On the ribonuclease VapC from Comamonadaceae, the surface covered by this antibody fragment has a mixed character. A helix ends in an exposed histidine-proline-glycine loop, and nearby lies a leucine-rich patch where backbone groups are available for hydrogen bonds.

Target sequence: MSIKPPTSLWMLDTNILSKVIKQPDGALGQRLREISDVHPGALVTSIINECELRFGAARVNSLTLHTKISNLLLLIPALALTANVVEHYATIRTELERQGTPIGPNDTLIAAHALALGATLVSGDAEFARVPGLRFENWLSECSPT

Starting antibody: VH: EVQLQESGPSLVKPSQTLSLTCSVTGDSIAKGGWSWIRKFPGNKLEYMGYIYDGGKTLYHPSLKSRISITRDTSKNQYYLQLNSVTTEDTATYYCARANLNYWGQGTSVTVSS VL: DIVLTQSPATLSVTPGDSVSLSCRASQSVYAKLHWYQQKSHESPRLLIKYASILVSGIPSRFSGSGSGTDFTLSINSVETEDFGMYFCQQSFLLQFTFGGGTKLEIK

Computed backbone of the complex, before any changes:
């Protein structure tokens, strides 16, 4: 039996990172800077999210976008998956399939990674609310569209 | 410009509680994170913990049973209490913003009979 | 716990020399590694954040490099005001630890 710690750690999903790259001086970018000032080291992402960002840049063959991704990940590191993700992945996937409400394979890995770290997942994708035991916040519903 | 200044006793007896005050000017402590760090003889630095929005705290695990960080936003001050001190708690104590970009001058505390 | 090991413990140099100070982490801290200077009777002063970003107001003779587990602080042409203690500090996953320091002293 484990007791989940109170978390100050936030794992940022791809759609959050993409918004910041597109609008670094917007409300979301300001919020991330404020969090970093209060909680140094609290903002992370997953290597899975980097895969998604790099795929997006490769699709449009943009060296500029690759550079922006690298600069962002200097401050918000894309963490490697570790062995403790494996059990979380199996548990999440089994439970969601039993309930008839699966989520995508990358999203399952991202959720398992957040659980393994005891992190709050920050995403605009409401499907994460279905993941058992996952702390989830949607910061895109709080920001104005373009 | 943000400035921090520690104050409190320079000598504390073993088993007593060490109480320190950090006075902050140039910014409000109601927002942000505000920390305590100590430097032992021999130049070893230890991050003790911090207080942030809503009075919430995060403490170093080795100190969690003995430490309390609190604040008074009306005085723009925050405080360290370290219970049941021993001679091993002899150190220079610093207050600093949580991201460690602004530090106080430090105050030397000796724990001795 | 993430242990930061600084080397050398003491570095004796003449003003004008260029030097490199090492900080090694027991596990990857990515780029969450920061460098501080502490002169005698002063509080620590942040020099470099996120391994390589020079803090505003710090002289350009200071630079930082590295990621993961191996990090270097470089001082190009040491000045007399640079003598003192240098600490690395990591902030990965809110696990704040400091290295044991390197003393930079006049030969």

Every structure and every statement about binding here comes from computational prediction, with nothing measured. Residues are numbered sequentially along each chain.

At the start, heavy-chain Tyr50, Tyr52 and Asn99 cover the target from Asp37 to His39. Among the light-chain binding loops, CDR-L1 and CDR-L2 meet the patch around target Leu74, while CDR-L3 reaches Leu9, Leu79 and the loop around Pro40. This antibody is the first working design, against which mutations are judged until a better one replaces it.

Problem: What happens when heavy-chain G33N is paired with light-chain L94I?

Solution: Predicted binding is far weaker. Heavy-chain Gly33 in CDR-H1 originally grazes target Val38, while light-chain Leu94 in CDR-L3 nestles against Ser8, His39, Gly41 and Ala42. The mutant cannot be placed reliably on the target, and either mutation could be responsible.

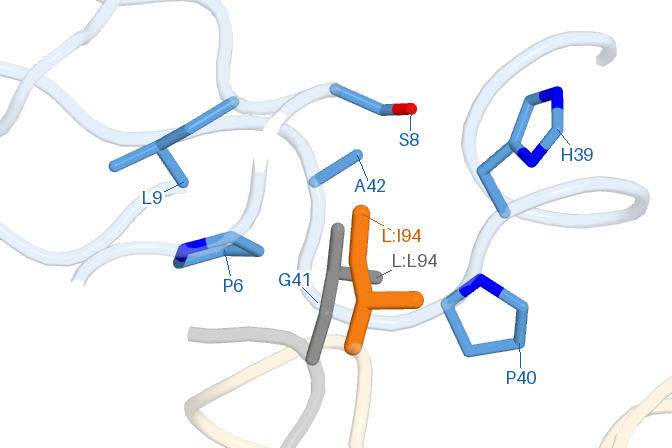
Light-chain L94I, with the old side chain gray, the new one orange, and target residues including Ser8 and His39 blue. In every panel, a dashed line is a polar contact in that particular model; a bond that most other predictions lack is treated as absent in the text.

Problem: How does light-chain L94P fare alone?

Solution: It underperforms badly in silico, yielding no trustworthy complex. Proline restricts the backbone and lacks leucine's reach, so it may both distort CDR-L3 and leave the space beside target His39 unfilled.

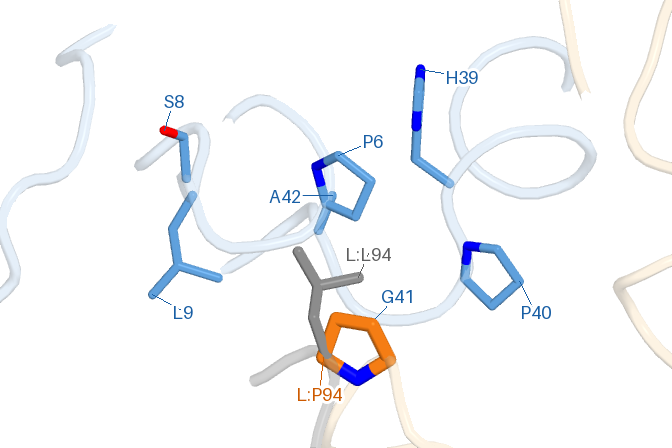
Light-chain L94P beside target Ser8, His39 and Gly41.

Problem: What does light-chain A31W do in CDR-L1?

Solution: Computed binding drops sharply. The small alanine rests against target Leu74, and with tryptophan no dependable binding arrangement emerges. There is probably too little room for so large a ring.

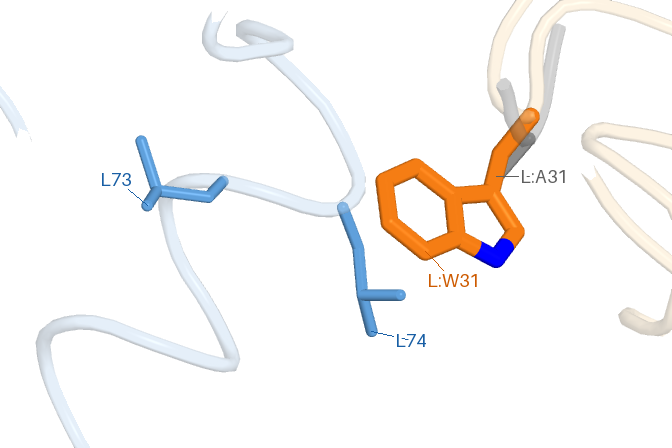
Light-chain A31W near target Leu73 and Leu74.

Problem: What comes of heavy-chain K56S with light-chain L94G?

Solution: Predicted binding is weaker. Neither lysine nor serine at the CDR-H2 position holds a lasting contact. Light-chain Gly94 makes a backbone hydrogen bond to target Gly41 but gives up leucine's packing, which is the likelier cause, although this step does not isolate it.

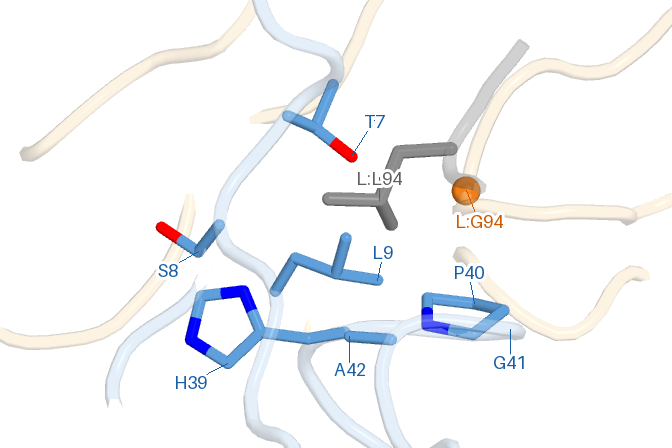
Light-chain L94G with target Ser8, His39 and Gly41.

Problem: How do heavy-chain G32S and Y50F behave together?

Solution: The pair underperforms by a wide margin in silico. Beforehand, heavy-chain Gly32 in CDR-H1 brushes target Val38, and Tyr50 in CDR-H2 presses against His39 and hydrogen-bonds to it. Serine adds bulk and phenylalanine removes a hydroxyl, but without a credible model of the mutant complex, the cause stays open.

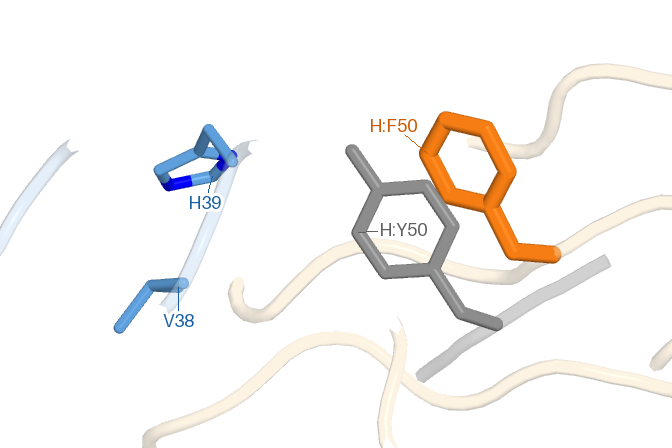
Heavy-chain Y50F beside target Val38 and His39.

Problem: What follows from light-chain L94M and F96V, both in CDR-L3?

Solution: Predicted binding is far stronger, and this becomes the working design. Light-chain Met94 keeps leucine's partners and adds target Pro5 and Leu9, while Val96 only skims Ser2 and the Pro40 that phenylalanine leaned on.

The heavy-chain framework also engages: Tyr47 meets target Ile3, Leu58 meets Pro5, and His60 hydrogen-bonds to the Met1 backbone. A long, flexible methionine beside a smaller neighbor may help the target's N-terminal tail settle against the antibody, though neither mutation can be credited alone.

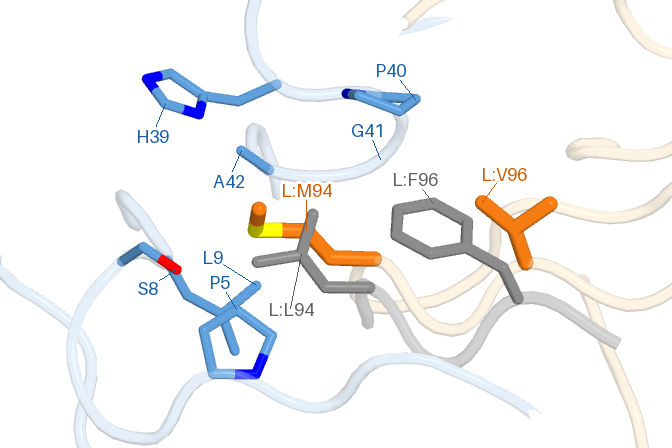
Light-chain L94M and F96V among target Pro5, Leu9, His39 and Pro40.

Problem: Does light-chain Y50F in CDR-L2 make a difference?

Solution: Computed binding holds steady, so tyrosine stays. Tyrosine lies against target Leu74 and Leu75, and phenylalanine retains Leu75, suggesting that the hydroxyl matters little on this greasy patch. Elsewhere, heavy-chain Tyr50 picks up target Val38 and light-chain Gln95 releases Lys4.

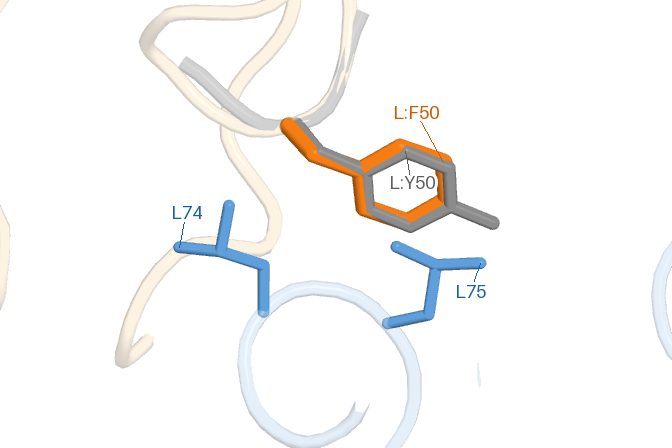
Light-chain Y50F next to target Leu74 and Leu75.

Problem: What is the effect of light-chain A31V plus Q95W?

Solution: Computed binding goes down steeply. Light-chain Val31 still touches target Leu74, but Trp95 in CDR-L3 loses glutamine's contacts with Ser2 and Lys4. The heavy-chain framework also lets go of target Met1, Ile3 and Pro5, and new contacts with Pro40 do not compensate. A dislodged tail is a plausible explanation, with either mutation possibly contributing.

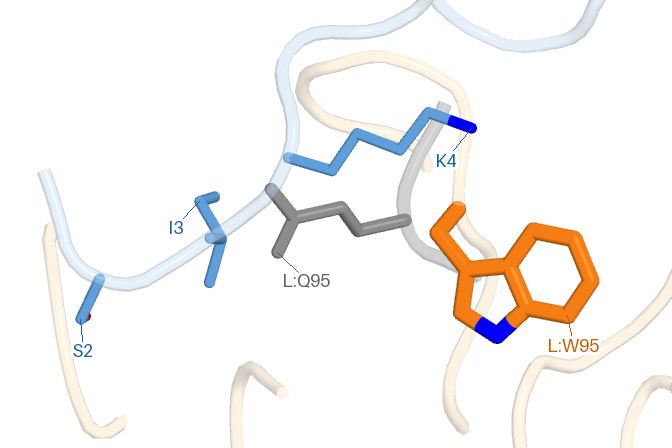
Light-chain Q95W near target Ser2, Ile3 and Lys4.

Problem: Where does light-chain K32Q in CDR-L1 lead?

Solution: It outperforms the working design in silico and is carried forward. Lysine hydrogen-bonds to the backbone of target Leu75 and sits against Pro77. Glutamine preserves both interactions and also bonds to the Leu74 backbone. Its neutral amide, able to donate and accept hydrogen bonds, seems well matched to this exposed end of a helix.

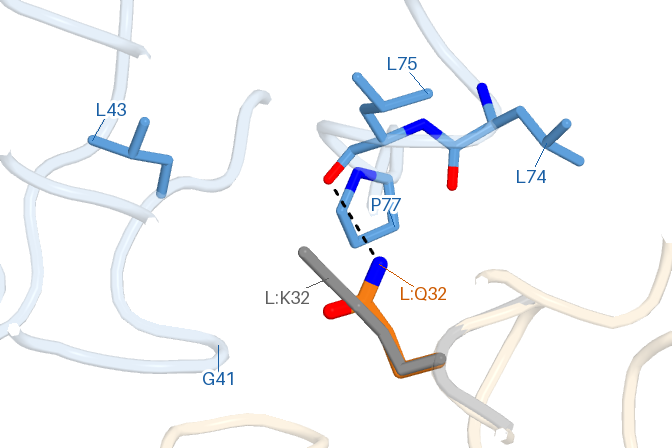
Light-chain K32Q beside target Leu74, Leu75 and Pro77.

Problem: How does the design respond to heavy-chain Y50R?

Solution: Predicted binding is about the same, and the mutation is not kept. Arginine maintains the packing and hydrogen bond with target His39 and adds a bond to the Val38 backbone. Heavy-chain Ala98 and Asn99 gain contacts with Val38 and Asp37, respectively. The cost of confining a flexible, charged side chain may offset these additions.

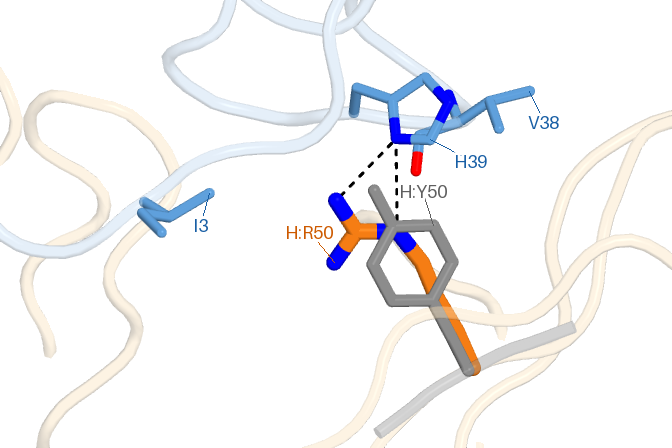
Heavy-chain Y50R with target Ile3, Val38 and His39.

Problem: What about light-chain L93M in CDR-L3?

Solution: The two designs perform alike in silico, and leucine remains. Both side chains lie against target Leu9, so one medium-sized hydrophobic residue apparently serves as well as the other.

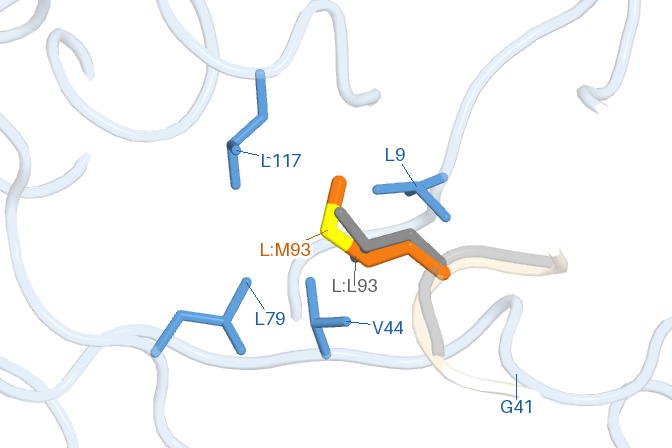
Light-chain L93M near target Leu9, Val44 and Leu79.

Problem: What changes with light-chain S91G, in the same loop?

Solution: Computed binding hardly moves, and serine is retained. Serine rests on target Pro40, whereas glycine makes only glancing contact with Pro40 and Gly41. That small piece of packing appears dispensable.

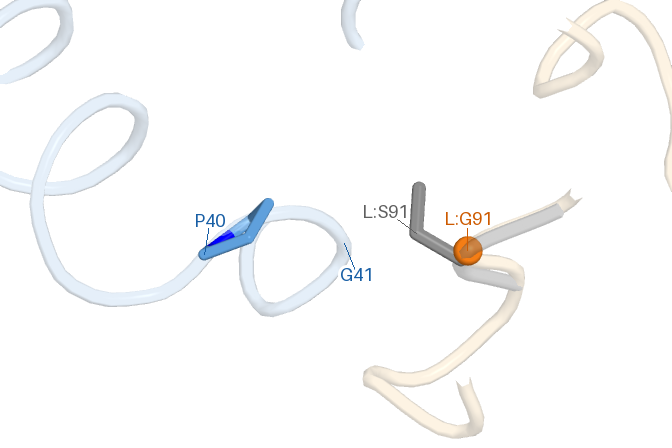
Light-chain S91G beside target Pro40 and Gly41.

Problem: How do light-chain Y30H and Y50G fare as a pair?

Solution: Predicted binding weakens. In CDR-L1, Tyr30 spans target Pro77 and Leu79 and hydrogen-bonds to the Ala80 backbone. Histidine keeps Pro77, loses Leu79 and bonds to the Ala78 backbone instead. Light-chain Gly50 surrenders the contact with target Leu75, although light-chain Ile53 takes it up. Thinner coverage of the hydrophobic patch probably hurts, but each mutation's share is unknown.

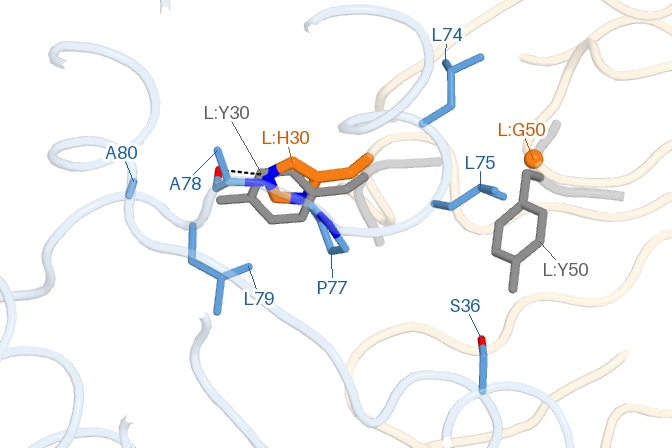
Light-chain Y30H and Y50G around target Leu75, Pro77, Leu79 and Ala80.

Problem: What results from heavy-chain Y50V with light-chain S52L?

Solution: This step is a draw in silico, and neither mutation is adopted. Heavy-chain Val50 loses hold of target His39, while light-chain Leu52 in CDR-L2 settles against Leu74, which serine scarcely reached. Heavy-chain Leu58 also gains target Ile3. Gains may balance losses, or the tyrosine's bond to His39 may simply contribute little.

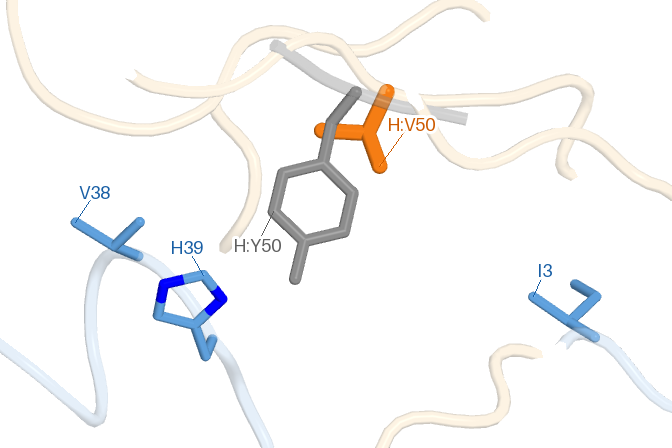
Heavy-chain Y50V near target Ile3, Val38 and His39.

Problem: How does light-chain F92W play out in CDR-L3?

Solution: Computed binding goes down, so phenylalanine stays. Both rings lie against target Leu79, and the contacts do not explain the decline. The bulkier tryptophan may fit less comfortably.

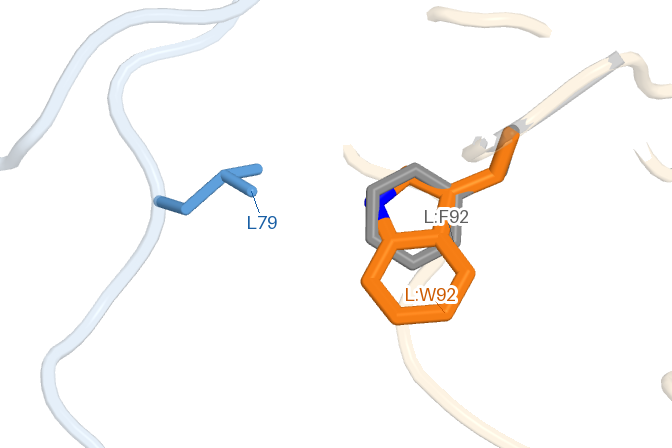
Light-chain F92W next to target Leu79.

Problem: What does light-chain Q95R bring?

Solution: Predicted binding is essentially unchanged, and glutamine is kept. In the current working design it only brushes target Ser2 and Ile3, as does arginine. A new backbone hydrogen bond between light-chain Leu93 and target Gly41 brings no evident benefit.

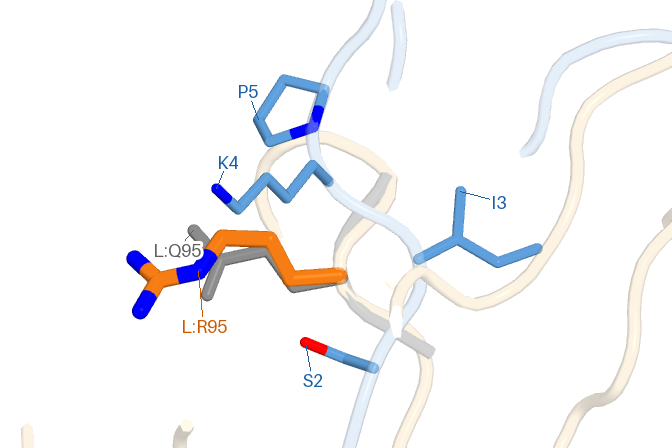
Light-chain Q95R alongside target Ser2, Ile3, Lys4 and Pro5.

Problem: What happens with light-chain S91E?

Solution: Computed binding stays level, leaving the working design as it is. Glutamate extends serine's contact with target Pro40 to Gly41. Since glycine is also tolerated, this position seems fairly indifferent to side-chain length.

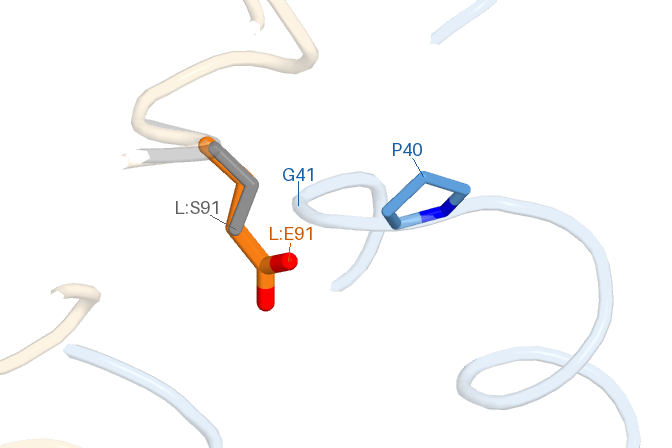
Light-chain S91E with target Pro40 and Gly41.

The best design overall carries light-chain K32Q, L94M and F96V. Its predicted binding is far stronger than that of the starting antibody, and its interface is modelled with confidence.

Final sequence: VH: EVQLQESGPSLVKPSQTLSLTCSVTGDSIAKGGWSWIRKFPGNKLEYMGYIYDGGKTLYHPSLKSRISITRDTSKNQYYLQLNSVTTEDTATYYCARANLNYWGQGTSVTVSS VL: DIVLTQSPATLSVTPGDSVSLSCRASQSVYAQLHWYQQKSHESPRLLIKYASILVSGIPSRFSGSGSGTDFTLSINSVETEDFGMYFCQQSFLMQVTFGGGTKLEIK

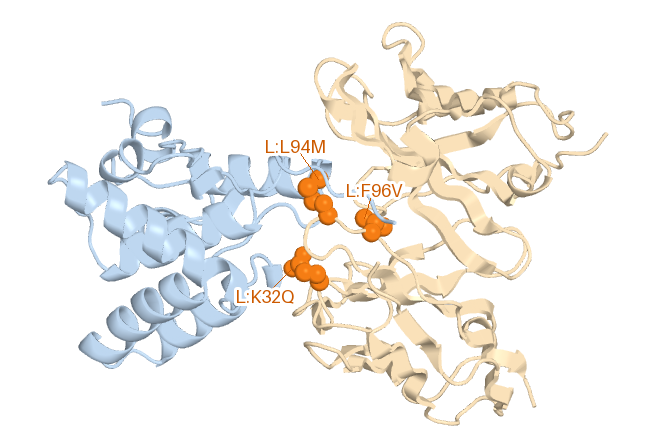
The final complex, with the target pale blue, the antibody pale orange and the mutated side chains as orange spheres.

So what does this target want? Beside target Leu9 and the His39 to Ala42 loop, the predictions favor a long, flexible hydrophobic side chain at light-chain position 94, best of all methionine paired with a small valine at 96. With that pair, the antibody framework also engages the target's N-terminal tail. At the backbone of target Leu74 and Leu75, they favor the hydrogen-bonding amide of light-chain Gln32, with aromatic light-chain Tyr30, Phe92 and either Tyr50 or Phe50 covering the surrounding hydrophobic patch.

Heavy-chain Tyr50, Tyr52 and Asn99 hold the stretch from target Asp37 to His39, though the first is replaceable and the others are untested. Light-chain positions 91 and 93 also allow some freedom. The predictions argue against proline at light-chain 94 and tryptophan at 31 or 92. Less certainly, because the evidence comes from paired mutations, they discourage glycine or isoleucine at light-chain 94, tryptophan at 95, shrinking light-chain Tyr30 and Tyr50 together, and enlarging heavy-chain Gly32 or Gly33.